Scientist: The residue that stands out at this site has no side chain at all: a glycine in one of the target's helices. The target is a phage tail assembly protein from Xanthobacter, possibly just one domain of it, and the binder is a nanobody.

Target sequence: MASTTITLDEPVLGHGGEIRTLTVREPKGHEFFEFGEPFSHARNPDGTIYSIEIDGVLKKYVAACVENAGEPELMRLCLADAMAVKDAVLGFFTGARLKNSAKSATS

Starting nanobody: QVQLQESGGGLVQPGGSLRLSCAASGFTFSRSSMRWYRQAPGEEREFVAFISSSGKVTNYADSVKGRFTISRDNGKNTLYLQMNSLKPEDTAVYFCVAELDILVFSWGQGTQVTVSS

Computed backbone of the complex, before any changes:
Amino acid sequence: MASTTITLDEPVLGHGGEIRTLTVREPKGHEFFEFGEPFSHARNPDGTIYSIEIDGVLKKYVAACVENAGEPELMRLCLADAMAVKDAVLGFFTGARLKNSAKSATS
Amino acid sequence: QVQLQESGGGLVQPGGSLRLSCAASGFTFSRSSMRWYRQAPGEEREFVAFISSSGKVTNYADSVKGRFTISRDNGKNTLYLQMNSLKPEDTAVYFCVAELDILVFSWGQGTQVTVSS
Repeated sequence: MASTTITLDEPVLGHGGEIRTLTVREPKGHEFFEFGEPFSHARNPDGTIYSIEIDGVLKKYVAACVENAGEPELMRLCLADAMAVKDAVLGFFTGARLKNSAKSATS
Repeated sequence: QVQLQESGGGLVQPGGSLRLSCAASGFTFSRSSMRWYRQAPGEEREFVAFISSSGKVTNYADSVKGRFTISRDNGKNTLYLQMNSLKPEDTAVYFCVAELDILVFSWGQGTQVTVSS
């Protein structure tokens, strides 16, 4: 199972002491079935497609995938650290989608 | 007009090092997560490394952990891959990949890395 470690700009106090890093694991398949896609597609007036984060779903993945902190600690993260956690989770999702399309032959 | 231009590939002996660069233009580099992918002859393209837009979050394929380092310089719109302890199985074309938006990707043309004695 892939995971990443985030060094916090501003450590937070957890139940067992100061937390200086967070470990964010890749979401599991059963979590995807339960929570769904953390983004949706929308259409610009010119017909092009763009994607929008679904914050409620993304929060569920953050809570599930951060291995060494719970919601109280996550709620106390500074903005930069909270954004890094979201980037890690989203990076796993978009990476999984890219991996499937990248298996196609280039032409 | 998004442009991604890789450079720094070449021929190197096993155990050697190379540093790849990817010059980016035509989009806001500092807001894009970036990746390196590689493709050996007859193989599927495979993930090598990921770096978030700020550079704070990185990820690596297991086959390269501890040997490769992804980095970025948002002031120069340039992505890097430092490759150490190179092995013959690292022989591939290496691609710079930009995530312009969620699930919107642009690929570079690639640079050849060949590891052989």

Colleague: That glycine is G91, numbering straight along each chain, with no antibody scheme. Its helix also carries A84, A88, T94 and L98, and the site extends to nearby strands. Every structure and binding effect here is computed, not measured. Each trial makes an edit to the parent, the best design so far, and is compared with it.

Scientist: What does F50G do, in the binder's CDR2?

Colleague: It is predicted to bind far more weakly. The parent's F50 rests against target G91, and with glycine in its place the binder has no reliable modelled position. A helical glycine leaves a shallow hollow, which the ring probably covers.

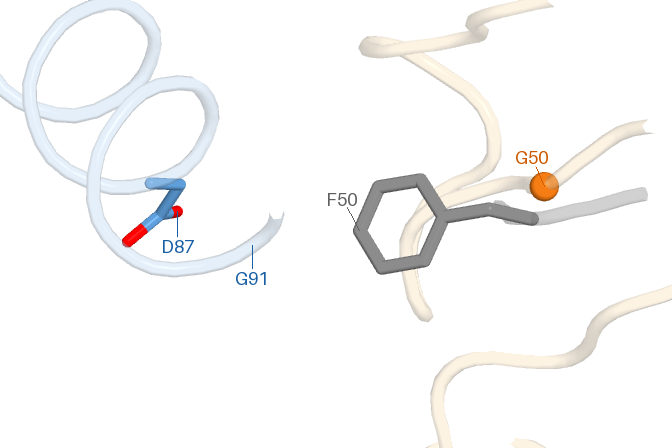
F50G beside target D87 and G91, with the old side chain in gray, the new one in orange and target residues in blue. Each close-up shows one of several predicted models, with close polar atoms joined by dashes; the text goes by what most predictions agree on, which may be fewer bonds.

Scientist: And E99I, in CDR3?

Colleague: A predicted loss. Isoleucine still touches target T94 but cannot hydrogen-bond to it as glutamate does. Binder V97 and D101 pick up contacts, while binder R45, V57 and T58 lose some, including T58's backbone hydrogen bond to target T4. With so much shifting, the cost can't be pinned on one bond.

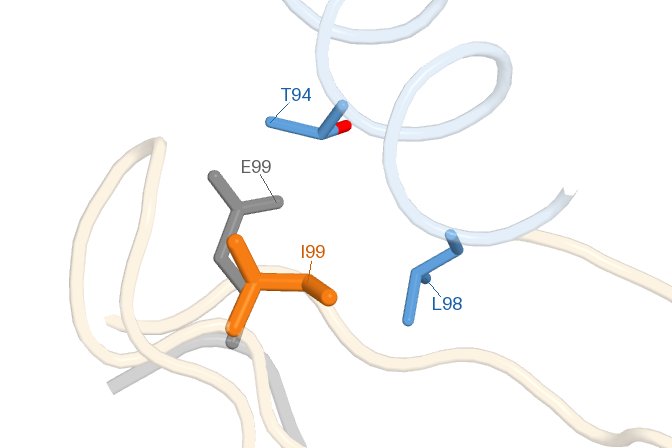
E99I with target T94 and L98.

Scientist: How about F50D?

Colleague: Predicted binding is much weaker, and the placement of the binder becomes uncertain. Aspartate replaces the ring over target G91 with a small charged group, which is likely costly to bury.

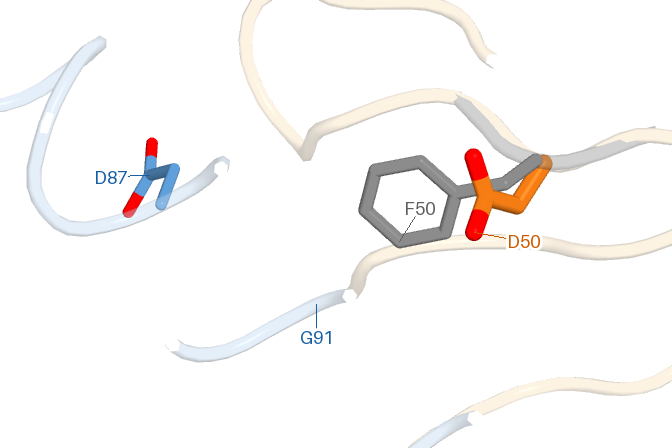
F50D, laid onto the parent's pose, near target D87 and G91.

Scientist: What about F50H?

Colleague: That is predicted to bind more weakly, though the drop is smaller than with glycine or aspartate. Histidine only grazes target G91. A flat ring seems to preserve part of the fit, but this smaller, more polar one covers the spot less well.

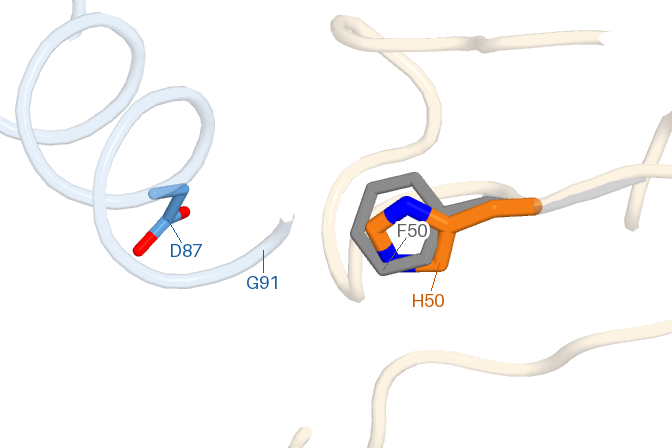
F50H near target D87 and G91.

Scientist: What happens with K56N, also in CDR2?

Colleague: A large predicted loss. The lysine forms salt bridges with target D9 and D81, hydrogen-bonds to the backbone of T7, and lies against D81 and A84. Asparagine keeps no consistent contact. It is neutral and apparently too short to reach this acidic patch.

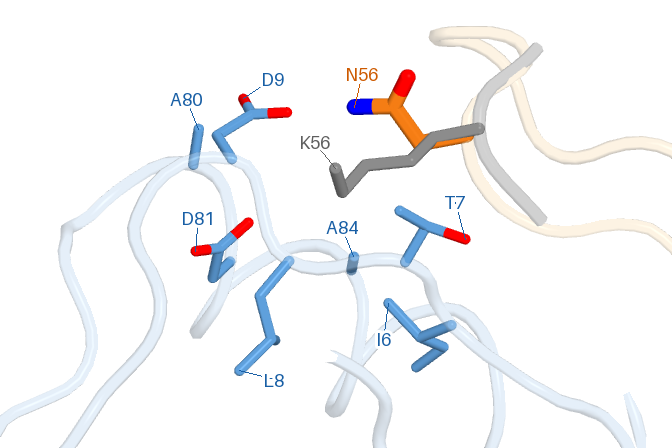
K56N among target I6, T7, L8, D9, A80, D81 and A84.

Scientist: And F50V?

Colleague: The variant is predicted to bind far more weakly, with no dependable binding arrangement. Valine is hydrophobic, but short and branched, so covering target G91 seems to take reach or flatness as well.

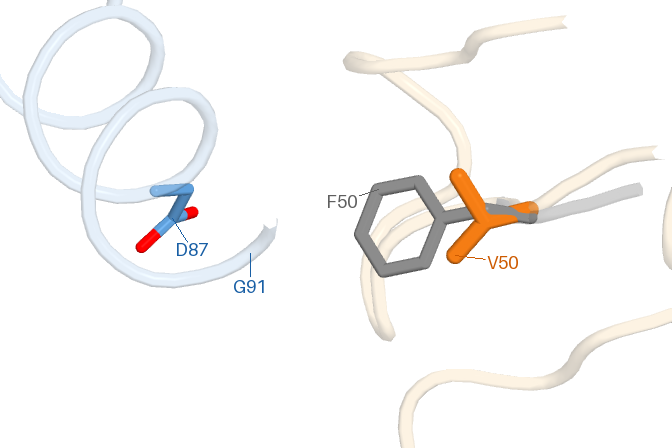
F50V near target D87 and G91.

Scientist: How does L103W fare, in CDR3?

Colleague: It comes out as a predicted loss. Leucine sits among target F39, T94 and R97. Tryptophan keeps R97 and reaches H41 but leaves F39 and T94. Binder I102 also loses its backbone hydrogen bond to target S51, and binder R45 parts from target A102. The large ring probably cannot settle where leucine does.

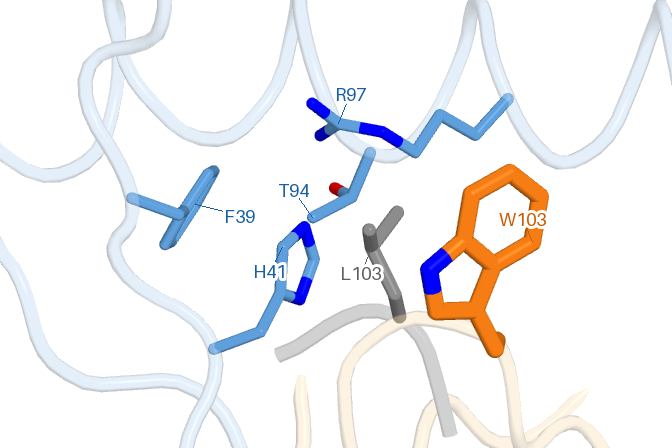
L103W with target F39, H41, T94 and R97.

Scientist: What does K56Y give?

Colleague: Weaker predicted binding. Tyrosine reaches the patch, hydrogen-bonding to target D9 and D81 and the backbone of T7 and D9, and touching A84. But the salt bridges are gone, and binder V57 slips off target I6. Neutral hydrogen bonds appear not to replace a positive charge between aspartates.

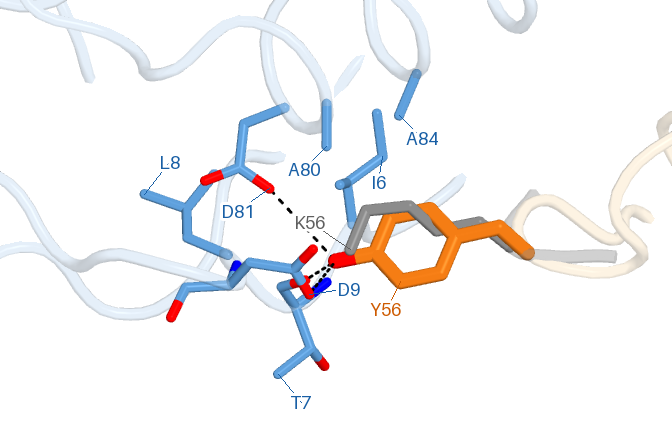
K56Y among target I6, T7, L8, D9, A80, D81 and A84.

Scientist: What about R35K, in CDR1?

Colleague: The predicted loss is large. The arginine hydrogen-bonds to target T94 and the backbone of G91, whereas the lysine variant cannot be placed with confidence. Both are positive, so arginine's longer reach and broad, hydrogen-donating tip are probably what count.

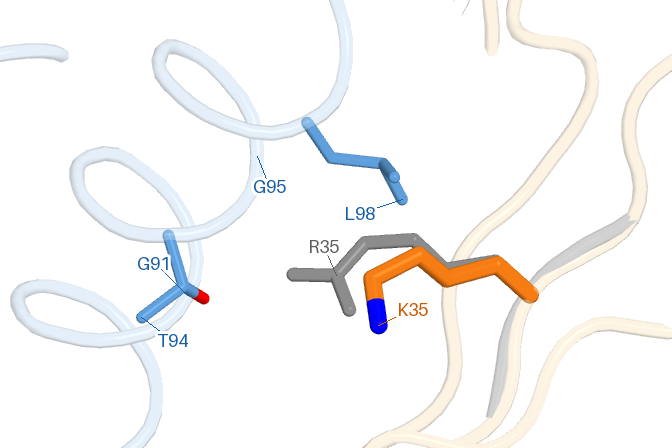
R35K, laid onto the parent's pose, beside target G91, T94, G95 and L98.

Scientist: And K56M?

Colleague: It is predicted to bind more weakly. Methionine keeps the contact with target A84 but none of lysine's polar interactions. Like tyrosine, it does less harm than asparagine, which suggests that length provides part of lysine's value and charge provides more on top.

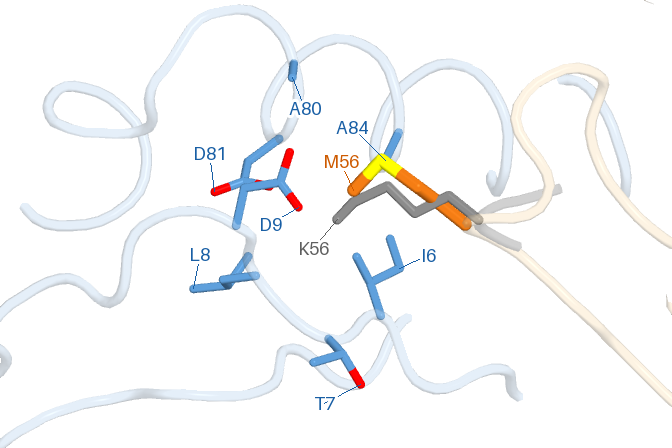
K56M among target I6, T7, L8, D9, A80, D81 and A84.

Scientist: What comes of I102L, in CDR3?

Colleague: This one is predicted to bind more tightly, and it becomes the parent. Isoleucine touches target F39 and S51. Leucine keeps those and extends along the strand to I52 and E53. The backbone hydrogen bond to S51 goes, as does binder R45's contact with target A102. Branching farther from the backbone may let the side chain lie better along the strand.

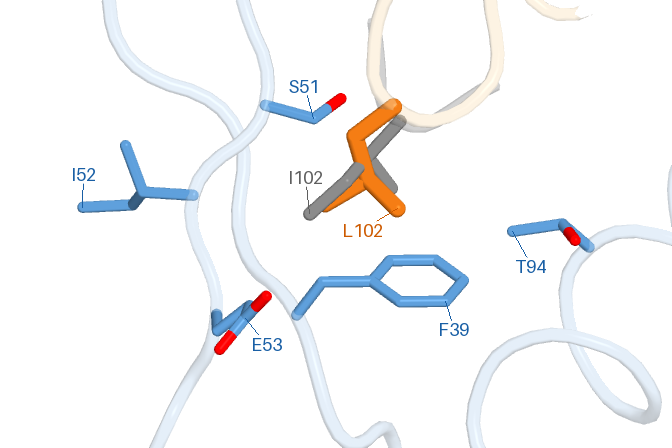
I102L with target F39, S51, I52, E53 and T94.

Scientist: With L102 in place, what about L103F?

Colleague: A predicted loss. Phenylalanine retains target F39, T94 and R97 and adds H41, but the neighbouring binder L102 loses its hold on target F39 and I52. The ring seems to gain surface at its neighbour's expense. As with tryptophan, extra bulk here comes with a disturbance next door.

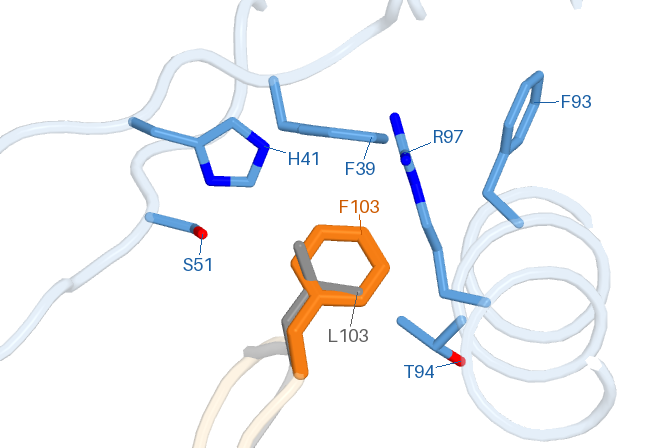
L103F with target F39, H41, S51, F93, T94 and R97.

Scientist: How does R35G do?

Colleague: It is predicted to bind much more weakly, and its position on the target is unresolved. Glycine has no side chain to supply arginine's hydrogen bonds to target G91 and T94.

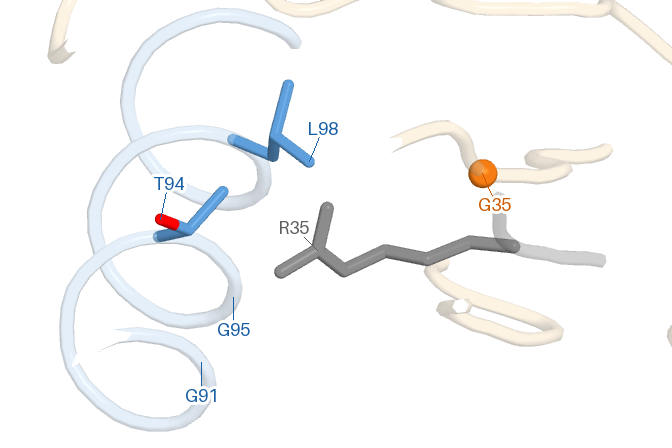
R35G beside target G91, T94, G95 and L98.

Scientist: And R35S?

Colleague: Another large predicted loss, again without a trustworthy pose. Serine can donate a hydrogen bond, but presumably falls well short of the target helix that arginine reaches.

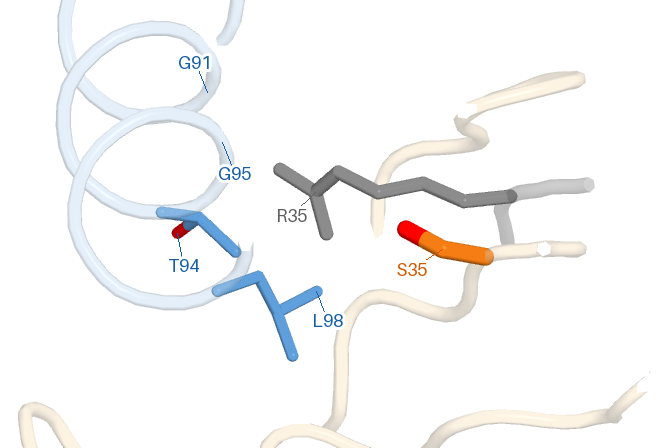
R35S beside target G91, T94, G95 and L98.

Scientist: What does S52Q do, in CDR2?

Colleague: Predicted binding is far weaker. Serine only brushes target D87, while glutamine lies against it and forms a hydrogen bond. Binder L102 does lose target I52, but the contacts don't explain a drop this large. An added hydrogen bond is no guarantee of a better design.

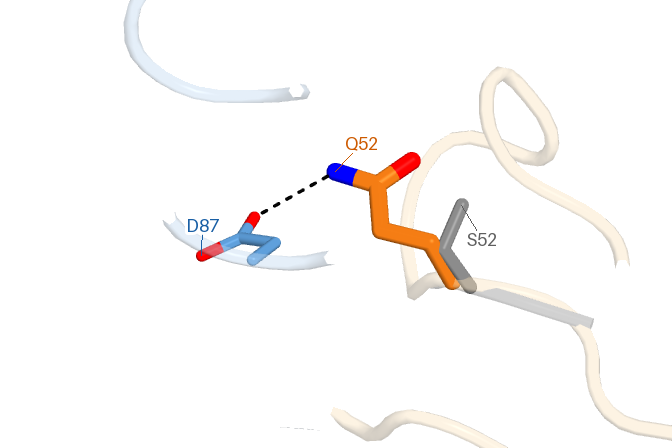
S52Q beside target D87.

Scientist: What about F50P?

Colleague: A large predicted loss, with no convincing placement of the binder. Proline removes the aromatic cover over target G91, and its constrained backbone may also distort the binder's strand.

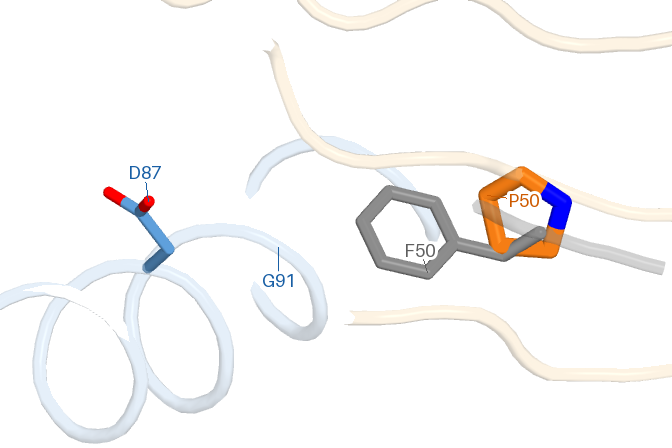
F50P near target D87 and G91.

Scientist: And R35K, this time on the parent carrying L102?

Colleague: It is again predicted to bind far more weakly, and the pose remains uncertain. The altered CDR3 doesn't appear to make up for losing arginine's hydrogen bonds to target G91 and T94.

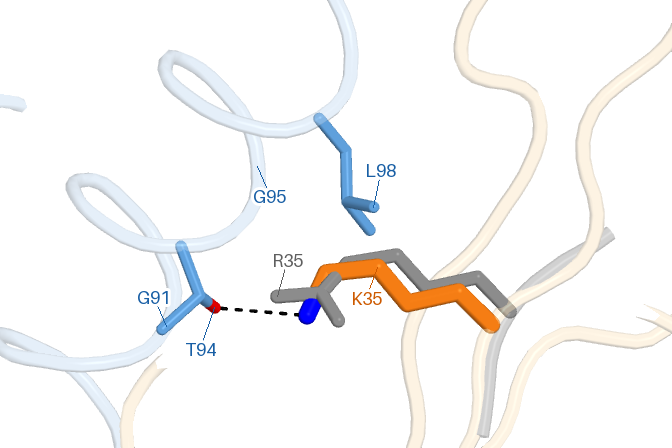
R35K beside target G91, T94, G95 and L98.

Scientist: What happens with N59M, in CDR2?

Colleague: A large predicted gain, so the edit joins I102L in the parent. Asparagine only skims target A2, S3 and F92. Methionine settles against T4, A88, G91 and F92, where the first strand meets the helix. Its flexible, nonpolar side chain probably fills a mostly hydrophobic space that the amide leaves open. Binder E99 loses its hydrogen bond to target T94, so that bond appears dispensable here.

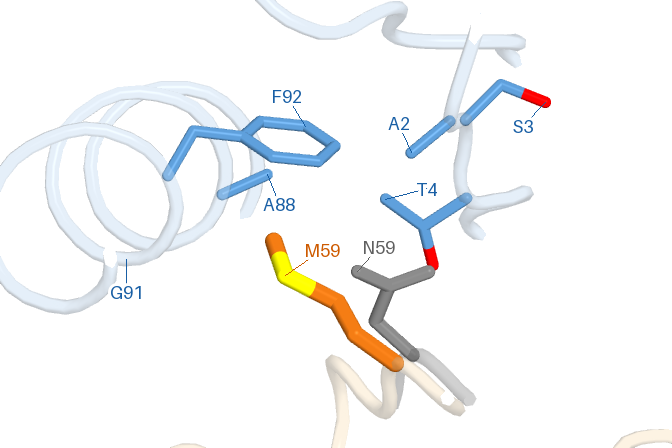
N59M with target A2, S3, T4, A88, G91 and F92.

Scientist: And F105Y, in CDR3?

Colleague: It is predicted to bind more weakly, so the parent stands. Phenylalanine lies against target T94 and L98. Tyrosine keeps L98 but trades the packing against T94 for a hydrogen bond to its backbone. Elsewhere, binder E99 regains its hydrogen bond, binder S52 and D101 touch target D87 and Y50 respectively, and binder L102 loses target I52. The hydroxyl may nudge the loop out of its better fit, though the contacts don't settle that.

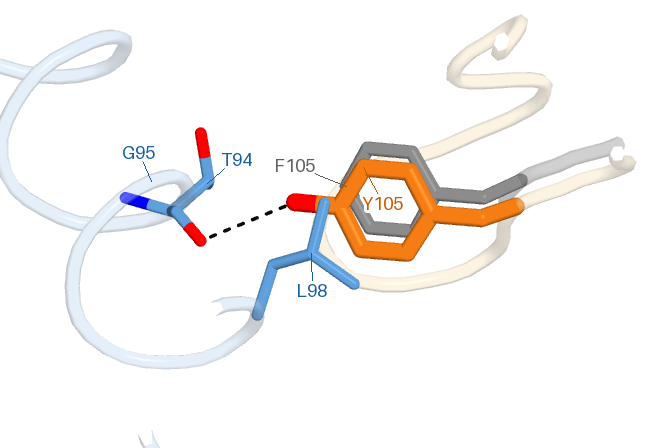
F105Y with target T94, G95 and L98.

Scientist: Which design comes out best overall?

Colleague: The one carrying I102L and N59M. It is predicted to bind far more tightly than the start, and its modelled interface is confident.

Final nanobody: QVQLQESGGGLVQPGGSLRLSCAASGFTFSRSSMRWYRQAPGEEREFVAFISSSGKVTMYADSVKGRFTISRDNGKNTLYLQMNSLKPEDTAVYFCVAELDLLVFSWGQGTQVTVSS

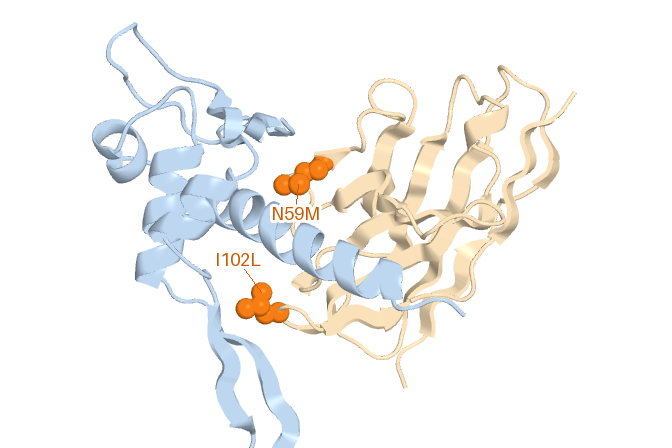
The whole final complex, with the target in pale blue, the binder in pale orange and the side chains changed by I102L and N59M as orange spheres.

Scientist: So what does this target want from a binder?

Colleague: The predictions favor surrounding target G91 with a flat hydrophobic ring at binder position 50, arginine at 35 to hydrogen-bond to the helix, and methionine at 59 to fill the space by target A88 and F92. The acidic patch of target D9 and D81 suits a long, positive side chain, the lysine at 56. In CDR3 they favor leucines at 102 and 103 around target F39, phenylalanine at 105 against target T94 and L98, and glutamate over isoleucine at 99. Binder V57, T58, Y37, E44 and W107 also make contact, but no trial edits them.

They argue against replacing R35, even with lysine, against losing the ring at 50 or the charge at 56, and against aromatic bulk at 103. Glutamine at 52 and tyrosine at 105 both add hydrogen bonds yet give predicted losses. The predicted gains here come from closer nonpolar fit, with R35, F50 and K56 left in place.